# Shaping a minibinder against a YbhB/YbcL family protein

The target was a YbhB/YbcL family Raf kinase inhibitor-like protein, or possibly one domain of it. Its site consisted mostly of loops, several containing proline, with a few strand and helix residues.

Target: MLRAALTVAGIVLAGASQPMALHSSDFPASGVIPLPSMATDCGGKNRSPALTWSNAPSGTRSFAIVMHDADAPISGGFYHWVVYNLPAGTQRLAAGVKLAPDQLGDTSLGKAAYYGPCPPPGPAHHYTIAVYALDFARISSSAPLTGPQLEARIGGHALTHATLQGTASHN

Starting binder: MTFEEFADENLAAEEYFNSYLRMFIREVDPDFDPDSDDGESRRRRREYQREFLELLYRQYLEYVEANR

Backbone model:
Amino acid sequence: MLRAALTVAGIVLAGASQPMALHSSDFPASGVIPLPSMATDCGGKNRSPALTWSNAPSGTRSFAIVMHDADAPISGGFYHWVVYNLPAGTQRLAAGVKLAPDQLGDTSLGKAAYYGPCPPPGPAHHYTIAVYALDFARISSSAPLTGPQLEARIGGHALTHATLQGTASHN
Amino acid sequence: MTFEEFADENLAAEEYFNSYLRMFIREVDPDFDPDSDDGESRRRRREYQREFLELLYRQYLEYVEANR
């Protein structure tokens, strides 16, 4: 007996979600990171950028954020901001947000902080900010996580992520 | 790669590496002048250089493992 060959060609639109999106009111995607968000060594104010994200999937139990410069002449790049344990309802961080000690990991300088862009004189560097929607509620750690340590904990637990890229140069 | 190879790669781009080393020193010892040219300051700067390279090497190994 041959089965009726009506394949499921119907598109199920229910459950189709918009991709998670990440924006900043401080700069457009692929735009120049403003001076206040650059490190004081480069004449900035070392203020973390304002971030807003949307369309986090159902099942999100926490968020993490990583700001990374793969253009840095350091194997593995340079981690400027490492954030985790943001509650599932979080959809924004204000510019210069203060984070709790259990939410803030180490930069590549070994300090739990935001460290703004301050590339060496020369070509602009590209900085990628990623927000991860995670299927677990919390990381417990006796010490601040490094960027790579956080990325290892994220592993297969990211339901999705969104990125925002900006540039910075130093004369 | 080994620590010695990692250090050699970073130090080969000395001017760029020194920009990051200066930032590291400012974070860990803000009262130290990294541009001071006396012998004690040069010795301490070399110690900070090794500390920073060791820090970066640990993070590099973690990065490689996380991206395998």
């Amino acid at each position: 007996m041959l089965r009726a060959a009506l394949t499921v060609a119907g598109i199920v639109l229910a459950g189709a979600s918009q991709p998670m999106a990440l924006h900043s009111s401080d700069f457009p995607a692929s735009g120049v990171i403003p001076l206040p968000s650059m490190a004081t060594d480069c004449g900035g104010k070392n203020r973390s950028p304002a971030l807003t994200w949307s369309n986090a999937p159902s099942g999100t139990r926490s968020f993490a954020i990583v700001m990374h410069d793969a253009d840095a002449p350091i194997s593995g790049g340079f981690y400027h901001w490492v954030v985790y344990n943001l509650p599932a309802g979080t959809q924004r961080l204000a510019a210069g947000v203060k984070l709790a000690p259990d939410q803030l990991g180490d930069t590549s300088l070994g300090k739990a902080a935001y460290y703004g862009p301050c590339p060496p004189p020369g070509p602009a560097h590209h900085y990628t900010i990623a927000v991860y929607a995670l299927d677990f509620a919390r990381i417990s750690s006796s010490a601040p996580l490094t960027g790579p340590q956080l990325e290892a904990r994220i592993g297969g637990h990211a339901l999705t992520h969104a990125t925002l890229q900006g540039t910075a140069s130093h004369n | 790669m080994t620590f010695e190879e990692f250090a050699d790669e970073n130090l080969a781009a000395e001017e760029y590496f020194n920009s990051y080393l200066r930032m590291f020193i400012r974070e860990v010892d803000p009262d130290f002048d990294p541009d001071s040219d006396d012998g004690e300051s040069r010795r301490r700067r070399r110690e900070y250089q090794r500390e920073f390279l060791e820090l970066l090497y640990r993070q590099y190994l973690e990065y490689v493992e996380a991206n395998r």

The binder had 68 residues and three helices. Each mutant was compared with the parent, the best design up to that point. All structures and binding effects were computed and would need testing at the bench.

## 1. Y20F/M23Q/Y60L

As a result of Y20F/M23Q/Y60L, much predicted affinity was lost. On helix 2, Q23 added hydrogen bonds to the target's Y115 and C118 backbone, but F20, lacking the hydroxyl, no longer reached target P120. L60 still lay against target S75, while binder F6 left it.

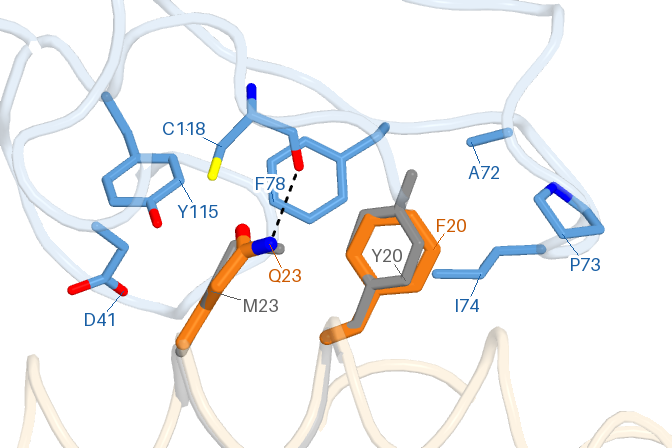
Y20F and M23Q near target P73, F78, Y115 and C118, with old side chains gray, new ones orange and target residues blue. In every panel, a dashed line is a polar contact in that particular model; the description keeps to bonds found in a majority of the models.

## 2. Y16W/R26K/E62I

According to the model, Y16W/R26K/E62I likely weakened binding greatly. K26 preserved the salt bridge to target D41, but nonpolar I62 could not make the glutamate's hydrogen bonds to target T146 and Q149. The bulkier W16 traded target P120 for I74.

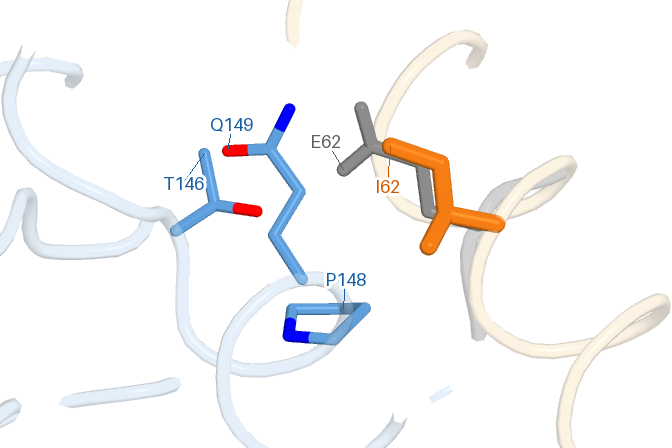
E62I beside target T146, P148 and Q149.

## 3. F6T/E27L/L55M

Against the parent, F6T/E27L/L55M likely lost heavily on binding. The original side chains had touched the target at S75 (F6), L109/Y115 (E27) and L109/G110 (L55). The mutant could not be placed reliably, leaving the cause unclear.

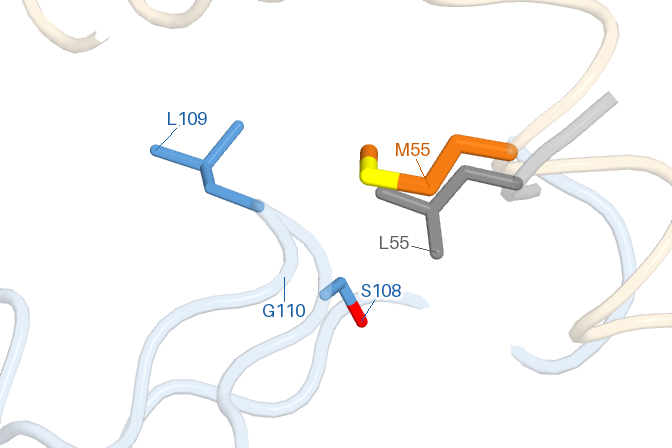
L55M with target S108, L109 and G110.

## 4. R26N/F52V/Q59N

Predicted binding after R26N/F52V/Q59N was far worse than the parent's. All three side chains shrank. N26 reduced the salt bridge with target D41 to a hydrogen bond, V52 only grazed target L109, and N59 lost the hydrogen bond to target S108.

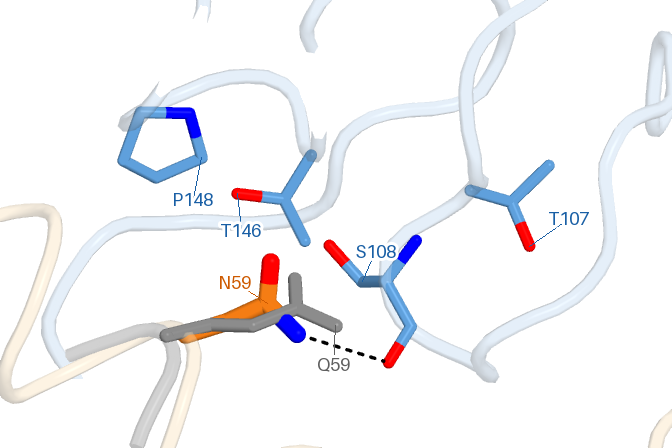
Q59N near target T107, S108 and T146.

## 5. M1Y/Y20F/E62M

With M1Y/Y20F/E62M, computed affinity fell sharply. No dependable binding mode emerged to explain it, although the changes removed both the Y20 hydroxyl and the carboxylate that had bonded to target T146 and Q149.

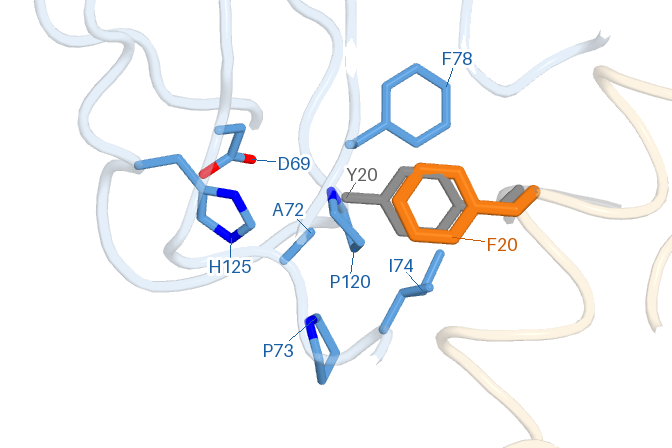
Y20F with target P73, F78, P120 and H125.

## 6. F52W

The model indicated that F52W alone likely diminished binding severely. On helix 3, the indole kept phenylalanine's contact with target L109, reached I74 and hydrogen-bonded to the S108 backbone. These added contacts did not account for the result.

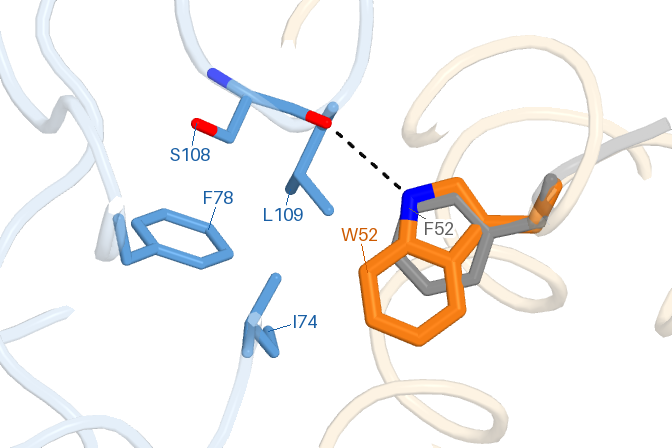
F52W among target I74, S108 and L109.

## 7. A13G/M23Q/L55I

A13G/M23Q/L55I likely tied with the parent on binding. Q23 again bonded to target Y115 and the C118 backbone, while I55 loosened from target L109 and G110. Position 13 made no lasting contact either way. Gains and losses may have cancelled.

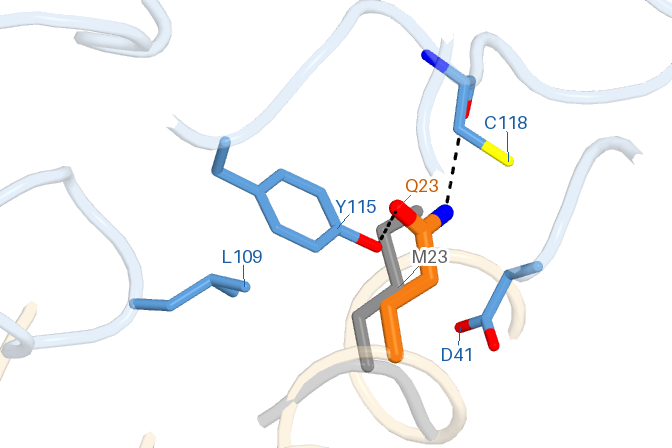
M23Q beside target D41, Y115 and C118.

## 8. M1Q/M23L/L56F

Modelled binding after M1Q/M23L/L56F was much poorer than the parent's. L23 exchanged target L109 for D41, with no polar group to offer it. F56 spread from target I74 onto F78 and S108, but binder F6 and Q59 lost packing elsewhere.

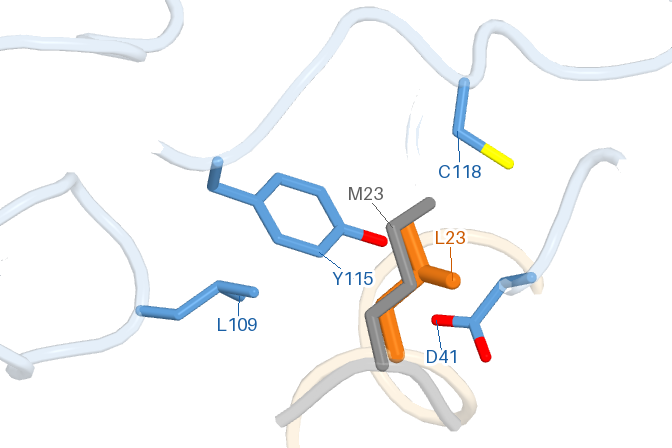
M23L near target D41, L109 and Y115.

## 9. E27R/E62T/Y63R

E27R/E62T/Y63R cost predicted affinity. R63 formed a salt bridge with target E151 and a hydrogen bond to Y79, where the tyrosine had only packed. However, the short T62 lost the bonds to target T146 and Q149, and R27 hardly engaged the target, perhaps repelled by its K111.

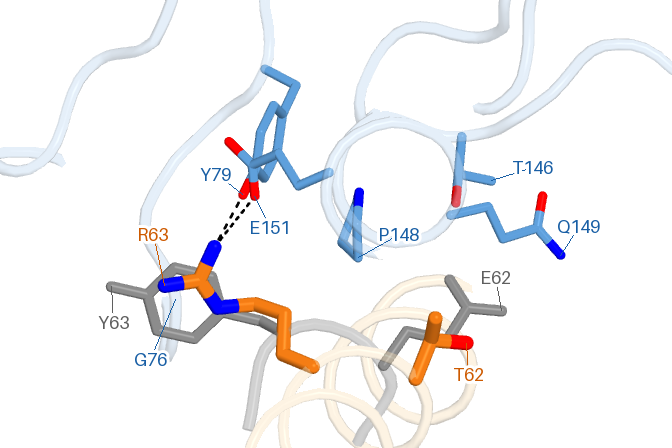
Y63R and E62T near target Y79, T146, Q149 and E151.

## 10. S19W/E27Q/P34V

By the model's account, S19W/E27Q/P34V likely enhanced binding, and this mutant became the parent. Serine had touched only target P120, whereas W19 covered P119, P120, P121 and H170 and bonded to the C118 backbone. Aromatic faces stack well on proline rings, making this a plausible, though not isolated, source of the gain. Q27 bonded to the target's L109 backbone, and V34 sat in a loop without stable target contacts.

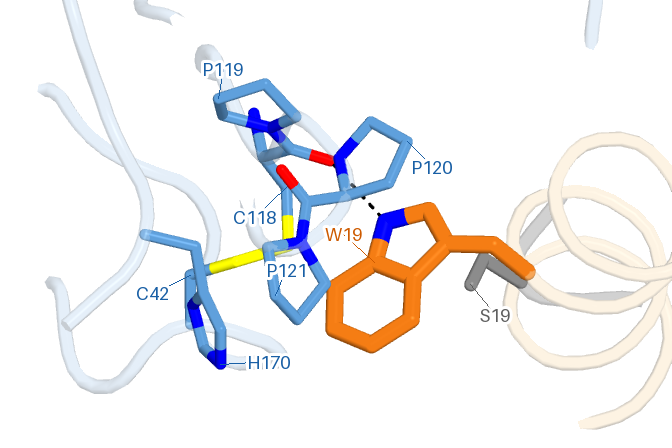
S19W against target C118, P119, P120, P121 and H170.

## 11. Y16D/M23Q/F52W

Against the new parent, Y16D/M23Q/F52W likely won on binding, and all three changes were kept. D16 retained the tyrosine's contacts with target P73 and P120. Q23 and W52 made their earlier hydrogen bonds, to target Y115/C118 and S108 respectively. Binder A13 and F17 settled onto target P73 and I74, possibly given room by the smaller D16. Since F52W alone had fared badly, its effect apparently depended on its surroundings.

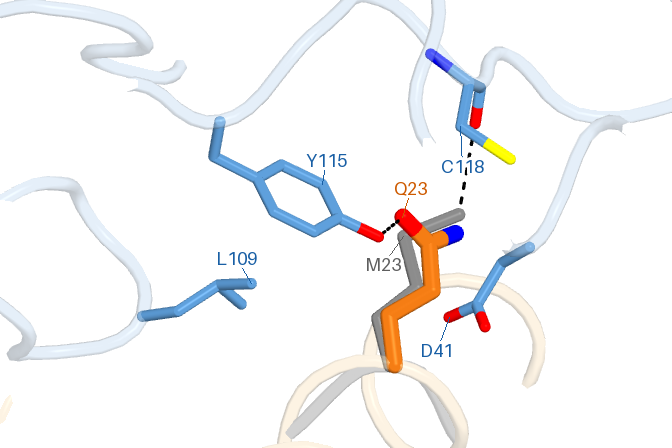
M23Q with target D41, Y115 and C118.

## 12. F6Y/Y60E/Y63A

Binding after F6Y/Y60E/Y63A was predicted to be worse than the parent's. Y6 stayed on target S75, but E60 scarcely touched it, and A63 kept target P148 while losing G76. Binder E62 and A66 also lost contacts, suggesting that the two tyrosines had helped seat helix 3.

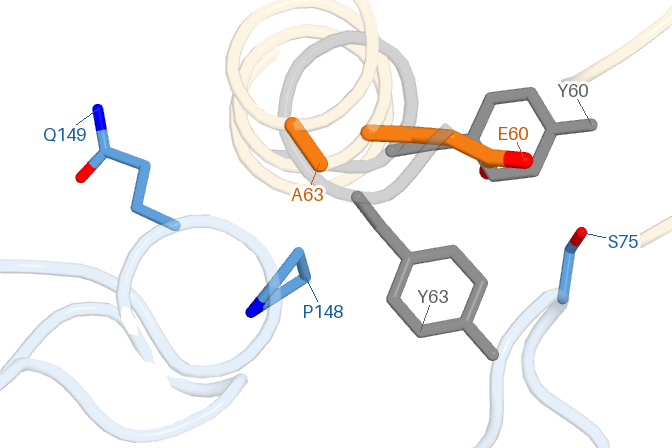
Y63A and Y60E near target S75, P148 and Q149, with the old binder overlaid on the new pose.

## 13. L56V

As a result of L56V, computed affinity dropped. Valine still touched target I74, and binder L55 and Q59 gained contacts, but on helix 1, N10 lost its hydrogen bonds to target S75 and A13 left P73. The shorter side chain may have shifted how the helices sat.

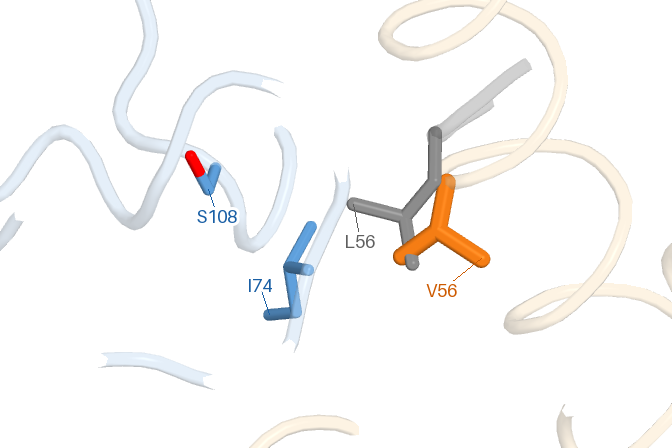
L56V beside target I74 and S108.

## 14. A13I/W19L/R26N

In the model, A13I/W19L/R26N likely impaired binding badly. It removed the indole covering the target's prolines and the charge paired with D41, and enlarged the residue facing P73. With no trustworthy pose, these effects could not be separated.

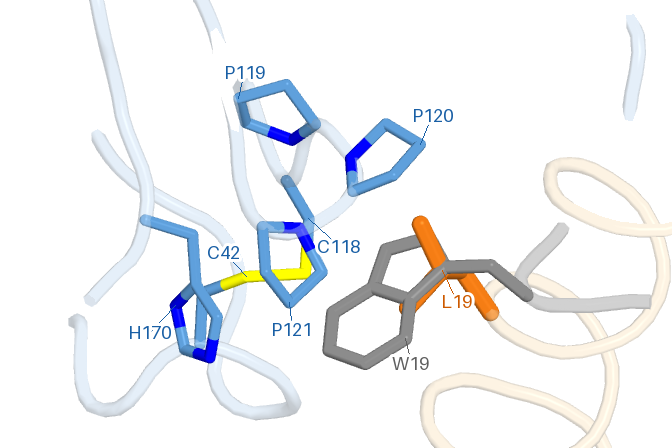
W19L near target P119, P120, P121 and H170, with the mutant overlaid on the parent's pose.

## 15. D16V

D16V likely lost to the parent on binding. Valine kept target P73 but not P120, and binder A13, W19 and Y20 each shed a contact. Its branching close to the backbone may have disturbed the start of helix 2.

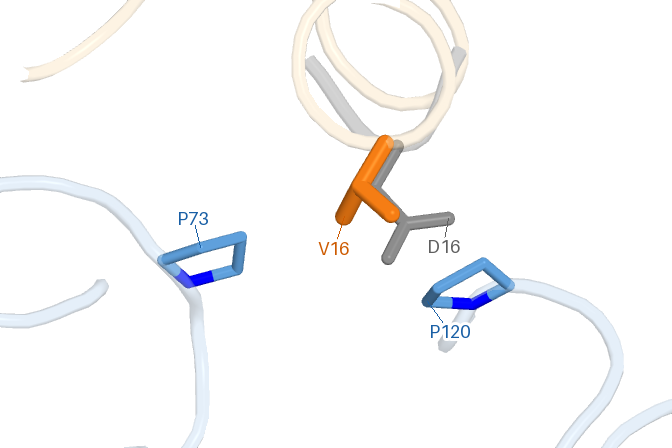
D16V beside target P73 and P120.

## 16. N67H

Predicted binding after N67H was better than the parent's, and the change was carried forward. Near the end of helix 3, asparagine had found no steady partner, whereas histidine hydrogen-bonded to target E151. Binder Y63 also regained target Y79. The ring's longer reach probably helped secure this end of the helix.

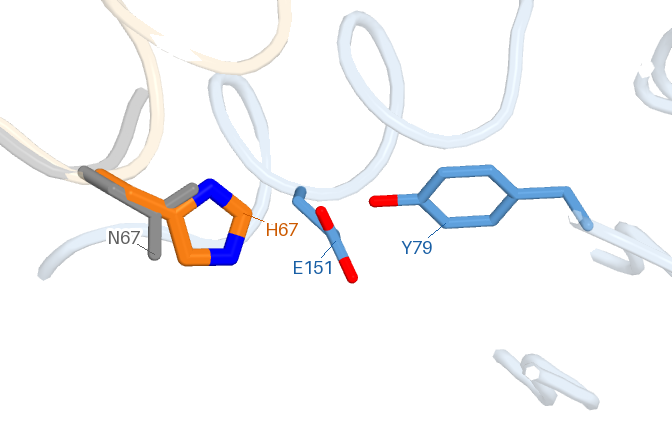
N67H with target Y79 and E151.

## 17. N10D/Y20W/A66V

N10D/Y20W/A66V brought a large loss of modelled affinity. W20 packed broadly but lacked the hydrogen bond that Y20 now made to target H125. D10 kept only the backbone bond to target S75. V66 preserved alanine's contacts, yet neighbouring H67 lost its bond to target E151.

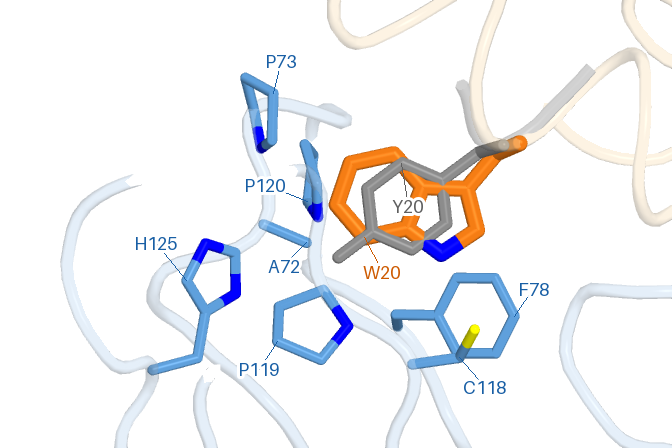
Y20W among target P73, F78, P120 and H125.

## 18. N10D/Y20N/Y60R

The calculations suggested that N10D/Y20N/Y60R likely reduced binding greatly. N20 appeared too small to fill the tyrosine's place among target A72, P73, F78 and P120. D10 lost both bonds to target S75, although R60 still touched that serine.

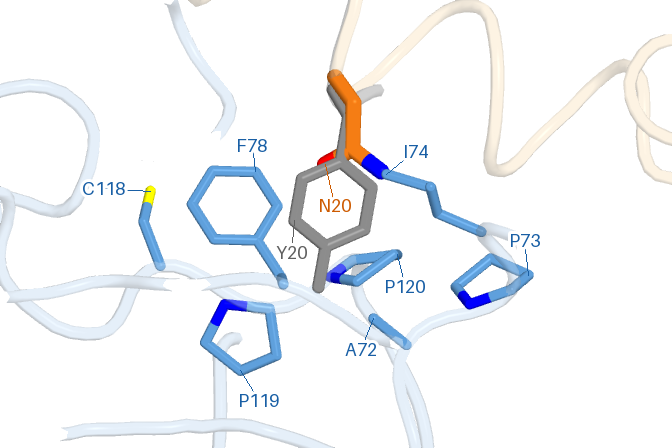
Y20N near target P73, I74, F78 and P120.

## 19. W19Y/Q59F/Y63L

Against the parent, W19Y/Q59F/Y63L likely lost on binding. Y19 still covered the target's prolines but exchanged the C118 backbone bond for one to H170. F59 packed widely at the expense of a bond to the target's T107 backbone, and L63 gave up target G76 and Y79.

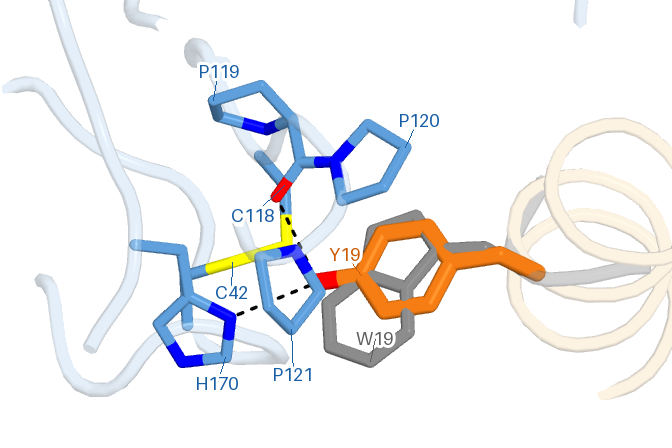
W19Y against target C118, P119, P120, P121 and H170.

## The resulting design

The best design was mutant 16, which carried Y16D/S19W/M23Q/E27Q/P34V/F52W/N67H. It had a confidently modelled interface and was predicted to bind far better than the starting binder.

Final binder: MTFEEFADENLAAEEDFNWYLRQFIRQVDPDFDVDSDDGESRRRRREYQREWLELLYRQYLEYVEAHR

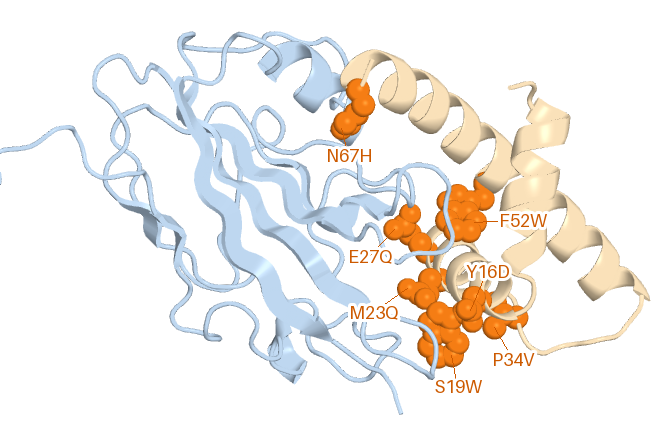
The final complex, with the target pale blue, the binder pale orange and side chains that differ from the start as orange spheres.

## What the target wanted

On helix 2, the predictions favored aromatics against the target's prolines: W19 across P119 to P121, and Y20 between P73 and P120, bonded to H125. They favored polar residues alongside, with Q23 bonding to target Y115 and C118, R26 pairing with D41, and Q27 meeting the L109 backbone.

On helix 3, they favored leucine at 56 against target I74, tyrosines at 60 and 63 on S75 and Y79/P148, and hydrogen-bonding side chains with enough reach: Q59 for target T107, E62 for T146/Q149 and H67 for E151. On helix 1, N10 held target S75.

The clearest changes to avoid were valine at 16 or 56 and tryptophan at 52 in the otherwise unchanged starting binder. Every mutant that replaced Y20, R26, E62 or Y63 was also predicted to bind worse, though always with other changes present. Extra contacts at one position were a poor guide unless the rest of the interface stayed seated.